# Nanobody recognition of a strand edge on V-type ATP synthase subunit F

An exposed β-strand offers backbone hydrogen bonds, but a binder must make them while fitting its side chains among apolar and charged neighbours. This was the problem posed by V-type ATP synthase subunit F from the TACK group, where the site combined a strand with nearby helices. All structures and outcomes described here were computed, with designs assessed at the modelled interface, and none was measured.

Target sequence: MGTSLRVSKGTIAVVGDETFVLGFRVAGAKKYFVVDVSAPEGVLKNELAQIFNSIYNDPDINLVIVHDALKSIVDKIRRALTHPLVIYVPDIKTASKMDVKEYYSSLIRRYLGISLELR

Starting nanobody sequence: QVQLVESGGGSVQAGGSLRLSCVASGDTFSIKNVGWFRQAPGKEREGVAALTPKFGVTYYADSVKGRFTVSLDNAKNTVYLQMNSLKPEDTALYYCAAGGITPLGLPSPGDFAYWGQGTQVTVSA

Backbone model:
Amino acid sequence: MGTSLRVSKGTIAVVGDETFVLGFRVAGAKKYFVVDVSAPEGVLKNELAQIFNSIYNDPDINLVIVHDALKSIVDKIRRALTHPLVIYVPDIKTASKMDVKEYYSSLIRRYLGISLELR
Amino acid sequence: QVQLVESGGGSVQAGGSLRLSCVASGDTFSIKNVGWFRQAPGKEREGVAALTPKFGVTYYADSVKGRFTVSLDNAKNTVYLQMNSLKPEDTALYYCAAGGITPLGLPSPGDFAYWGQGTQVTVSA
Repeated sequence: MGTSLRVSKGTIAVVGDETFVLGFRVAGAKKYFVVDVSAPEGVLKNELAQIFNSIYNDPDINLVIVHDALKSIVDKIRRALTHPLVIYVPDIKTASKMDVKEYYSSLIRRYLGISLELR
Repeated sequence: QVQLVESGGGSVQAGGSLRLSCVASGDTFSIKNVGWFRQAPGKEREGVAALTPKFGVTYYADSVKGRFTVSLDNAKNTVYLQMNSLKPEDTALYYCAAGGITPLGLPSPGDFAYWGQGTQVTVSA
């Protein structure tokens, strides 16, 4: 399961603010979309719609990890499809880098495996 | 709401240089990324270079790295592609693109909502 995460193809996309996406970069994710998660809903809706259009036009993306604060908007925008798999992950504000890296890595391993099985 | 107009294309000999320009107009405050794509006859459109102005982060395709430079003049709403050490393989129709999202990594066409008409670059041996 973990070995599929080392393929250089862009199979995982991450959507969140800078610190959120940086956390997933150390866990091996390759495609990122930066948003200001505290921006007004109208601004976020337009930006997230464009992001999901980009995601849907990229067949190499199998898993989309979304900052939990964006869930209410993204649920209205995304398609109700099994591919790509979209998951919502809370932003972990922890002092321990080891805990954050291990946490995000385990999420990637688990949900990327599920996403590939559903294809 | 955003219009992009490319210029600066033309014919040059191998080893030569060109600078492409792309002027943005309209709702330019909504632009968060800019990029250059190219398409040679019979090939798929490919990303060449991208810039996220807020962060000053640039990306280049491996085939142009070290030879091409993307830059932005905020005062003129103009994106440049400086192309040095041109090769016949660089011959293509070059497109300016812009979007309202901030992707990181090599540009893909889906990252951009607005496109210019293209400007032809021809590099002869």

Residues are numbered sequentially along each chain, without an antibody numbering scheme. Initially, binder CDR3 ran along the target strand from Lys31 to Val34 and reached the helix bearing Gln50, Ile51 and Ser54. Binder Lys32, in CDR1, formed a salt bridge with target Glu47, while CDR2 touched target Glu18 and Val34. Each variant was made from, and compared with, the best design so far, termed the parent.

## 1. Thr102Ile

Thr102Ile, in CDR3, was predicted to be severely damaging. The threonine had lain against target Val34 and shared a backbone hydrogen bond with it. Isoleucine kept the β-branching while replacing the hydroxyl with a larger apolar group, but the variant could not be placed reliably, leaving no contacts to explain the result.

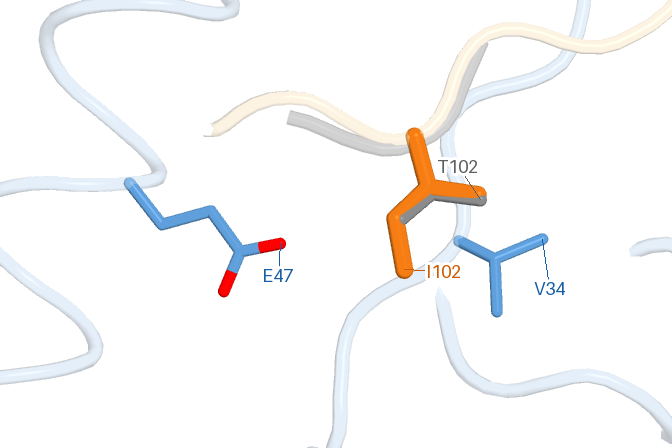
Thr102Ile overlaid on the parent's pose near target Val34 and Glu47, with the old side chain gray, the new one orange and target residues blue. The close-ups each come from a single predicted structure, whose polar contacts are dashed; the text goes by what most predictions agree on, which may be fewer bonds.

## 2. Leu104Ile

The predicted effect of Leu104Ile, also in CDR3, was strongly positive, and this variant became the parent. Both isomers packed against target Tyr32 and hydrogen-bonded to its backbone, although only leucine reached Val34. Binder Asp111 gained a backbone hydrogen bond to target Ser54. Because β-branched residues favour extended conformations, isoleucine may have suited the strand pairing better.

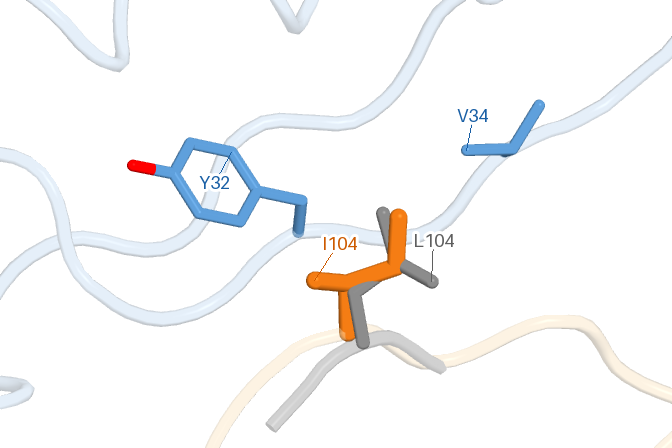
Leu104Ile beside target Tyr32 and Val34.

## 3. Phe55Met + Pro103Val

Phe55Met + Pro103Val was predicted to be advantageous, and both edits were carried forward. In CDR2, methionine retained contact with target Glu18 but gave up Val34. In CDR3, valine rested on target Phe33, as proline had. Binder Ser108 gained a hydrogen bond to target Lys31, while the Asp111 backbone bond to Ser54 disappeared. Valine plausibly fitted an extended segment better than proline, though neither edit could be credited alone.

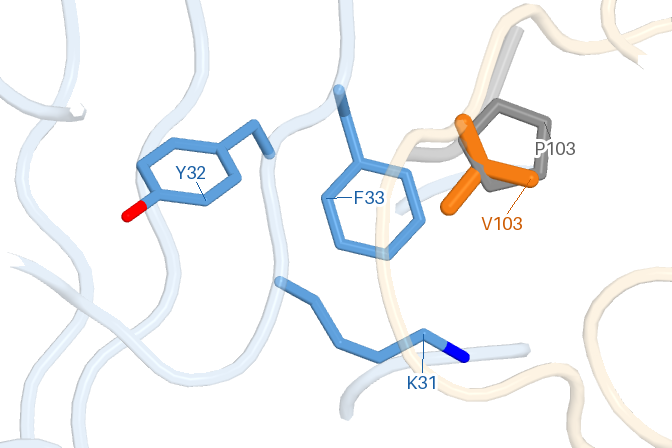
Pro103Val with target Lys31, Tyr32 and Phe33.

## 4. Ile101Asp + Ile104Leu

For Ile101Asp + Ile104Leu, the predicted effect was strongly negative, and no dependable pose emerged. Binder Ile101 had nestled among target Phe33, Gln50 and Ile51, where a carboxylate would probably be costly to bury. Ile104, which touched target Arg25 and Tyr32 in this parent, reverted to the less favoured leucine, so both edits may have contributed.

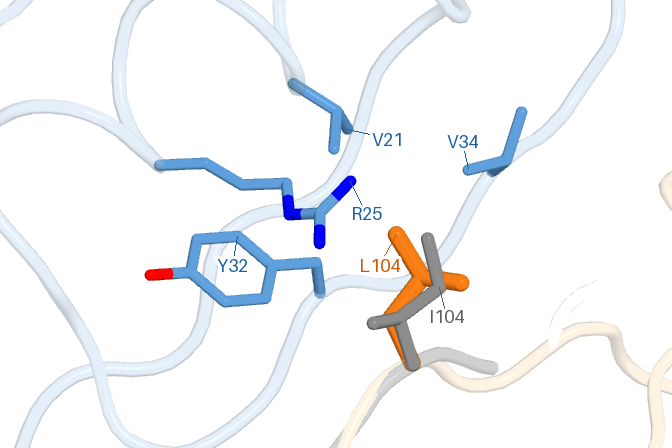
Ile104Leu overlaid on the parent's pose, with target Val21, Arg25, Tyr32 and Val34.

## 5. Thr102Ile

On the current parent, Thr102Ile was predicted to be tolerated, with no clear gain, and was not retained. Isoleucine preserved both the backbone hydrogen bond and the packing with target Val34. The hydroxyl therefore appeared dispensable here, and the outcome of variant 1 may have reflected the surrounding sequence or uncertainty in the prediction.

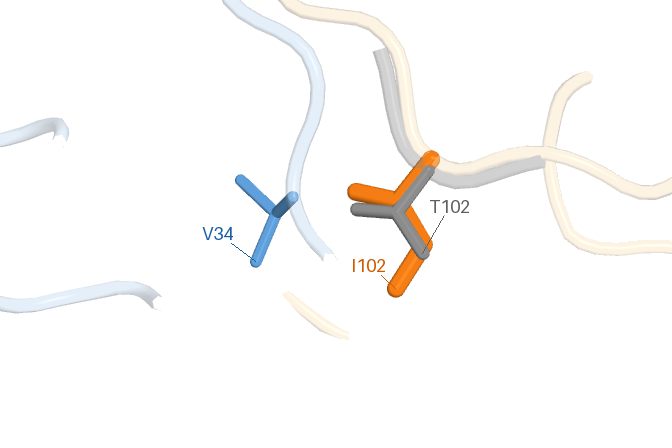
Thr102Ile against target Val34.

## 6. Ile101Val + Val103Ile

Ile101Val + Val103Ile was predicted to be damaging. The shorter residue 101 still met target Gln50 and Ile51 but exchanged Phe33 for Glu47, while residue 103 stayed on Phe33. At target Ser54, binder Gly110 gained a backbone hydrogen bond and Asp111 lost a hydrogen bond. Poorer filling of the space between strand and helix was a plausible cause, although the edits were not separated.

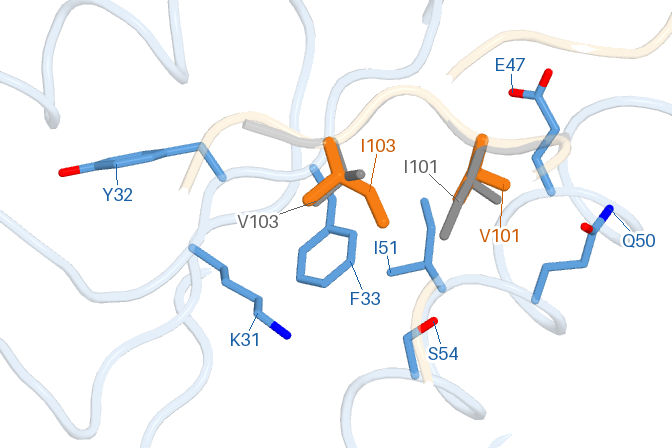
Ile101Val + Val103Ile among target Phe33, Glu47, Gln50 and Ile51.

## 7. Val103Pro + Ile104Leu

The double reversion Val103Pro + Ile104Leu had a strongly negative predicted effect. Proline still touched target Phe33, and leucine kept its packing and backbone bond with Tyr32 while trading Arg25 for Val34. Binder Ser108 lost its hydrogen bond to target Lys31. So large a decline with broadly similar contacts suggested that the shape of the paired segment mattered.

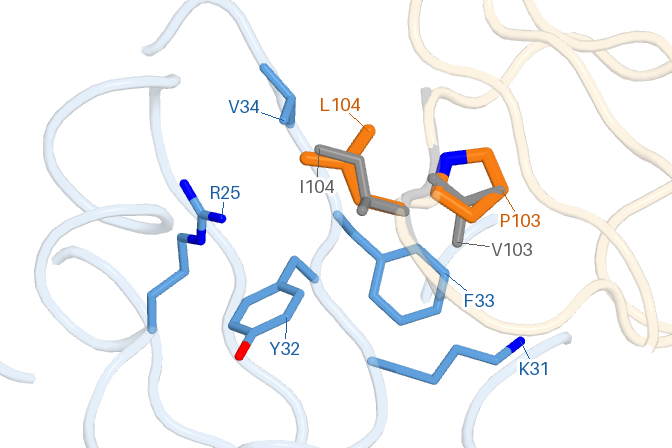
Val103Pro + Ile104Leu along target Lys31 to Val34, with Arg25 nearby.

## 8. Asp111Arg

Reversing a CDR3 charge with Asp111Arg was predicted to be highly damaging. The aspartate had formed a salt bridge with target Lys31 and a hydrogen bond with Ser54. The variant yielded no trustworthy pose, consistent with losing that ion pair and bringing a bulky cation towards the lysine.

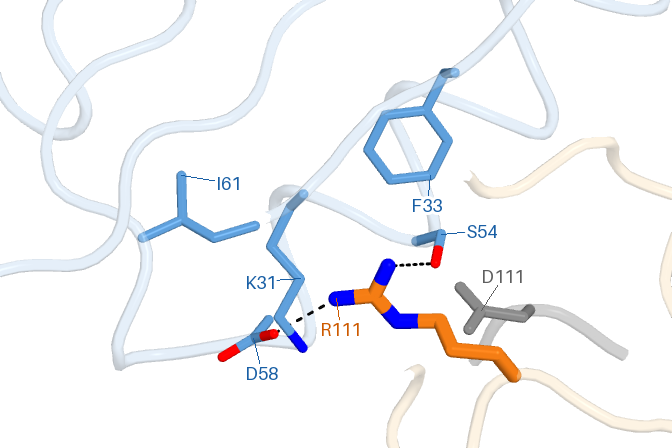
Asp111Arg near target Lys31, Phe33, Ser54 and Asp58.

## 9. Gly100Arg + Ser108Pro

The predicted effect of Gly100Arg + Ser108Pro, both in CDR3, was strongly negative, and the binder's position became uncertain. Gly100 had only grazed target Glu47 and Gln50, whereas Ser108 had hydrogen-bonded to Lys31. Proline removed a hydroxyl and restricted the backbone, which may have distorted the loop, but its effect could not be separated from that of arginine.

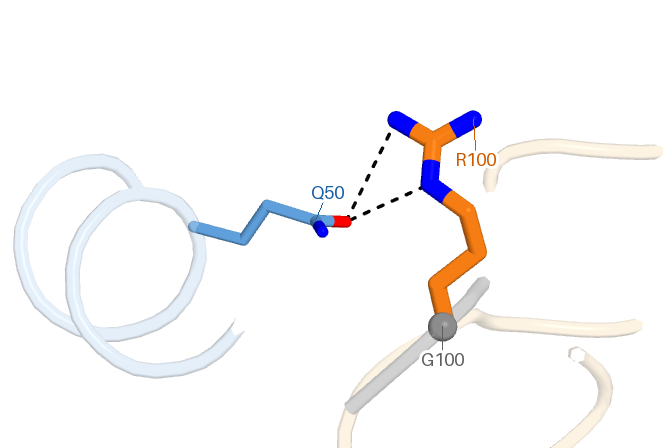
Gly100Arg beside target Gln50.

## 10. Met55Tyr

Met55Tyr was predicted to be advantageous and gave the new parent. Methionine had touched only target Glu18, whereas tyrosine also reached Val34, as the original phenylalanine had. Binder Asp111 regained its backbone bond to target Ser54, and Ser108 lost its bond to Lys31. A broad ring with a polar tip probably suited this boundary between an apolar and an acidic residue.

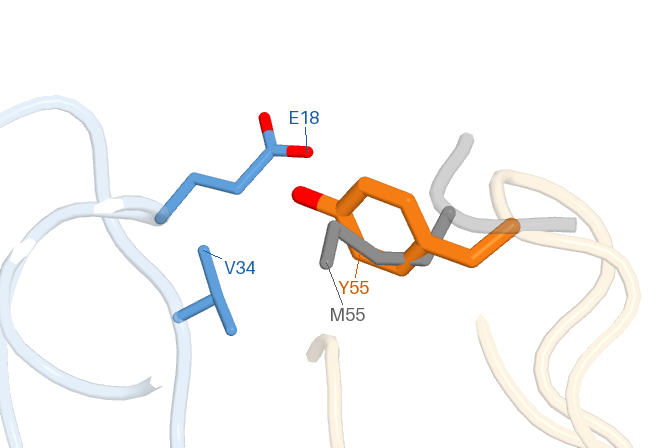
Met55Tyr with target Glu18 and Val34.

## 11. Gly110Trp

Gly110Trp, in CDR3, was predicted to be tolerated, and the parent was kept. Tryptophan packed against target Ser54 and Asn57, but the backbone hydrogen bonds from binder residues 110 and 111 to Ser54 were both lost. The added packing may simply have offset those losses.

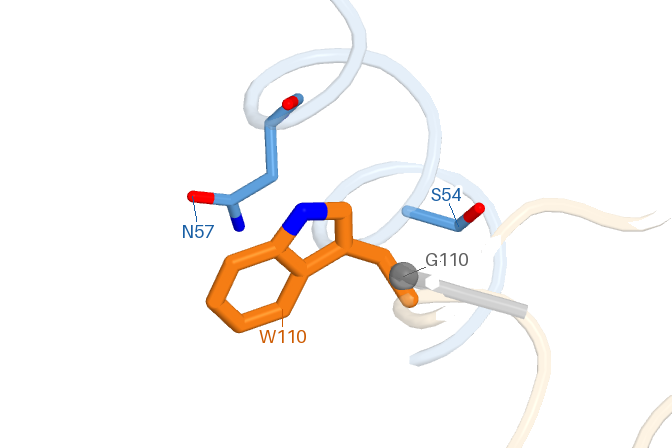
Gly110Trp against target Ser54 and Asn57.

## 12. Gly100Arg + Thr102Ile

The predicted effect of Gly100Arg + Thr102Ile was neutral, and neither edit was adopted. Arginine packed against and hydrogen-bonded to target Gln50, which glycine had scarcely reached, while isoleucine maintained the contacts with Val34. At target Lys31, a hydrogen bond from binder Ser108 replaced one from the Leu106 backbone. That arginine was accommodated here cast suspicion on proline in variant 9, although the backgrounds differed.

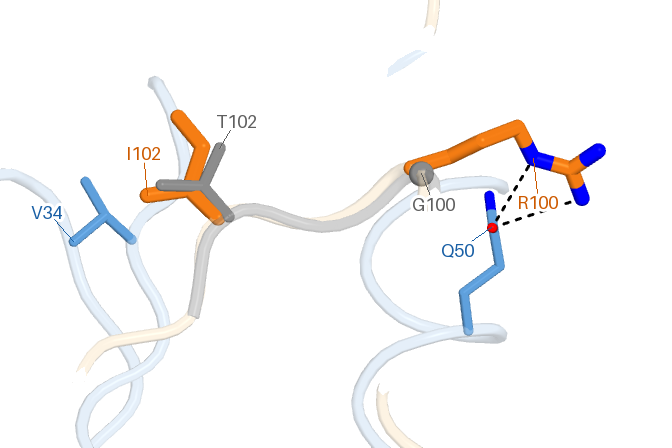
Gly100Arg + Thr102Ile with target Gln50 and Val34.

## 13. Gly100Asn

Gly100Asn was predicted to be tolerated without benefit, so glycine remained. Asparagine only brushed target Glu47 and Gln50, much as glycine had brushed Gln50. This position seemed to lie at the margin of the interface, where a small polar side chain added little.

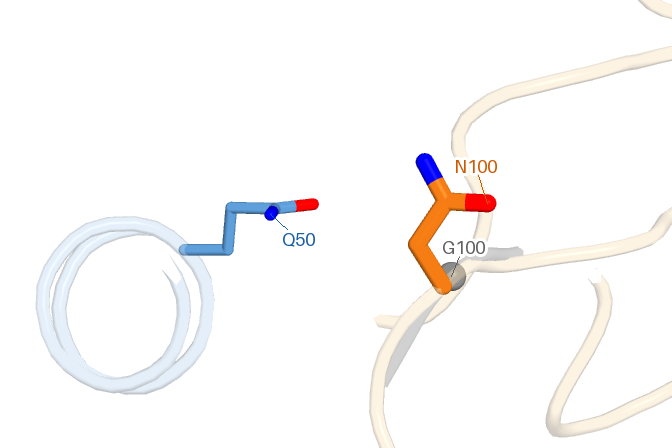
Gly100Asn near target Gln50.

## 14. Ile104Phe

For Ile104Phe, the predicted effect was negative. The ring extended to target Val21 and Val34 while preserving the packing and backbone bond with Tyr32. Binder Ser108 gained a hydrogen bond to target Lys31, but Asp111 lost its backbone bond to Ser54. As with leucine, reaching Val34 did not bring an improvement, perhaps because neither residue is β-branched.

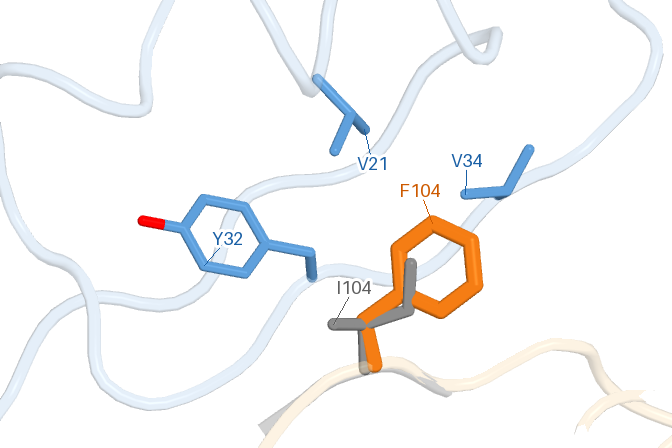
Ile104Phe among target Val21, Tyr32 and Val34.

## 15. Ile104Val + Ser108Gln

Ile104Val + Ser108Gln was predicted to be damaging. Valine kept both interactions with target Tyr32, and glutamine packed against Asp58, where serine had made only marginal contact with Lys31 and Asp58. Binder Asp111 again lost its backbone bond to target Ser54. Valine may have been too small despite its branching, but glutamine could equally have been responsible.

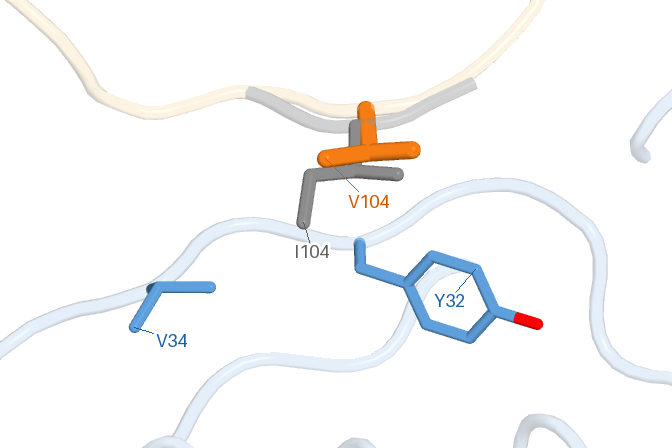
Ile104Val beside target Tyr32 and Val34.

## The preferred design and the demands of the site

The best design was variant 10, which differed from the start by Phe55Tyr + Pro103Val + Leu104Ile. Its interface was modelled with confidence and was predicted to be much better than the original.

Final nanobody sequence: QVQLVESGGGSVQAGGSLRLSCVASGDTFSIKNVGWFRQAPGKEREGVAALTPKYGVTYYADSVKGRFTVSLDNAKNTVYLQMNSLKPEDTALYYCAAGGITVIGLPSPGDFAYWGQGTQVTVSA

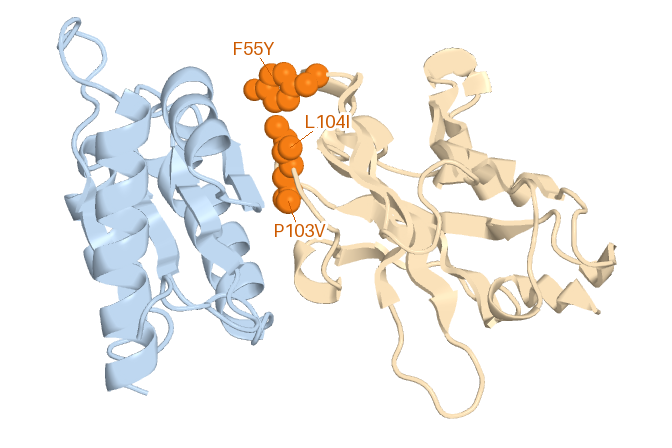
The whole final complex, with the target pale blue, the binder pale orange and side chains that differ from the start as orange spheres.

The predictions favoured a β-branched CDR3 segment at positions 101 to 104, with backbone bonds from residue 102 to target Val34 and from residue 104 to Tyr32. Isoleucine was the preferred residue at 104. The best design also used isoleucine at 101, against target Phe33 and Ile51, and valine at 103, although neither was tested in isolation. Threonine sufficed at 102, where isoleucine gave inconsistent results and no gain.

Around this core, the models favoured aspartate at binder position 111, facing target Lys31 and Ser54, and tyrosine over methionine at 55, spanning target Glu18 and Val34. The salt bridge from binder Lys32 to target Glu47 persisted but was never probed, and larger residues at 100 and 110 brought no benefit. The predictions argued against arginine at 111 and leucine or phenylalanine at 104. On the weaker evidence of paired edits, they also discouraged a charged or shorter residue at 101 and proline at 103 or 108.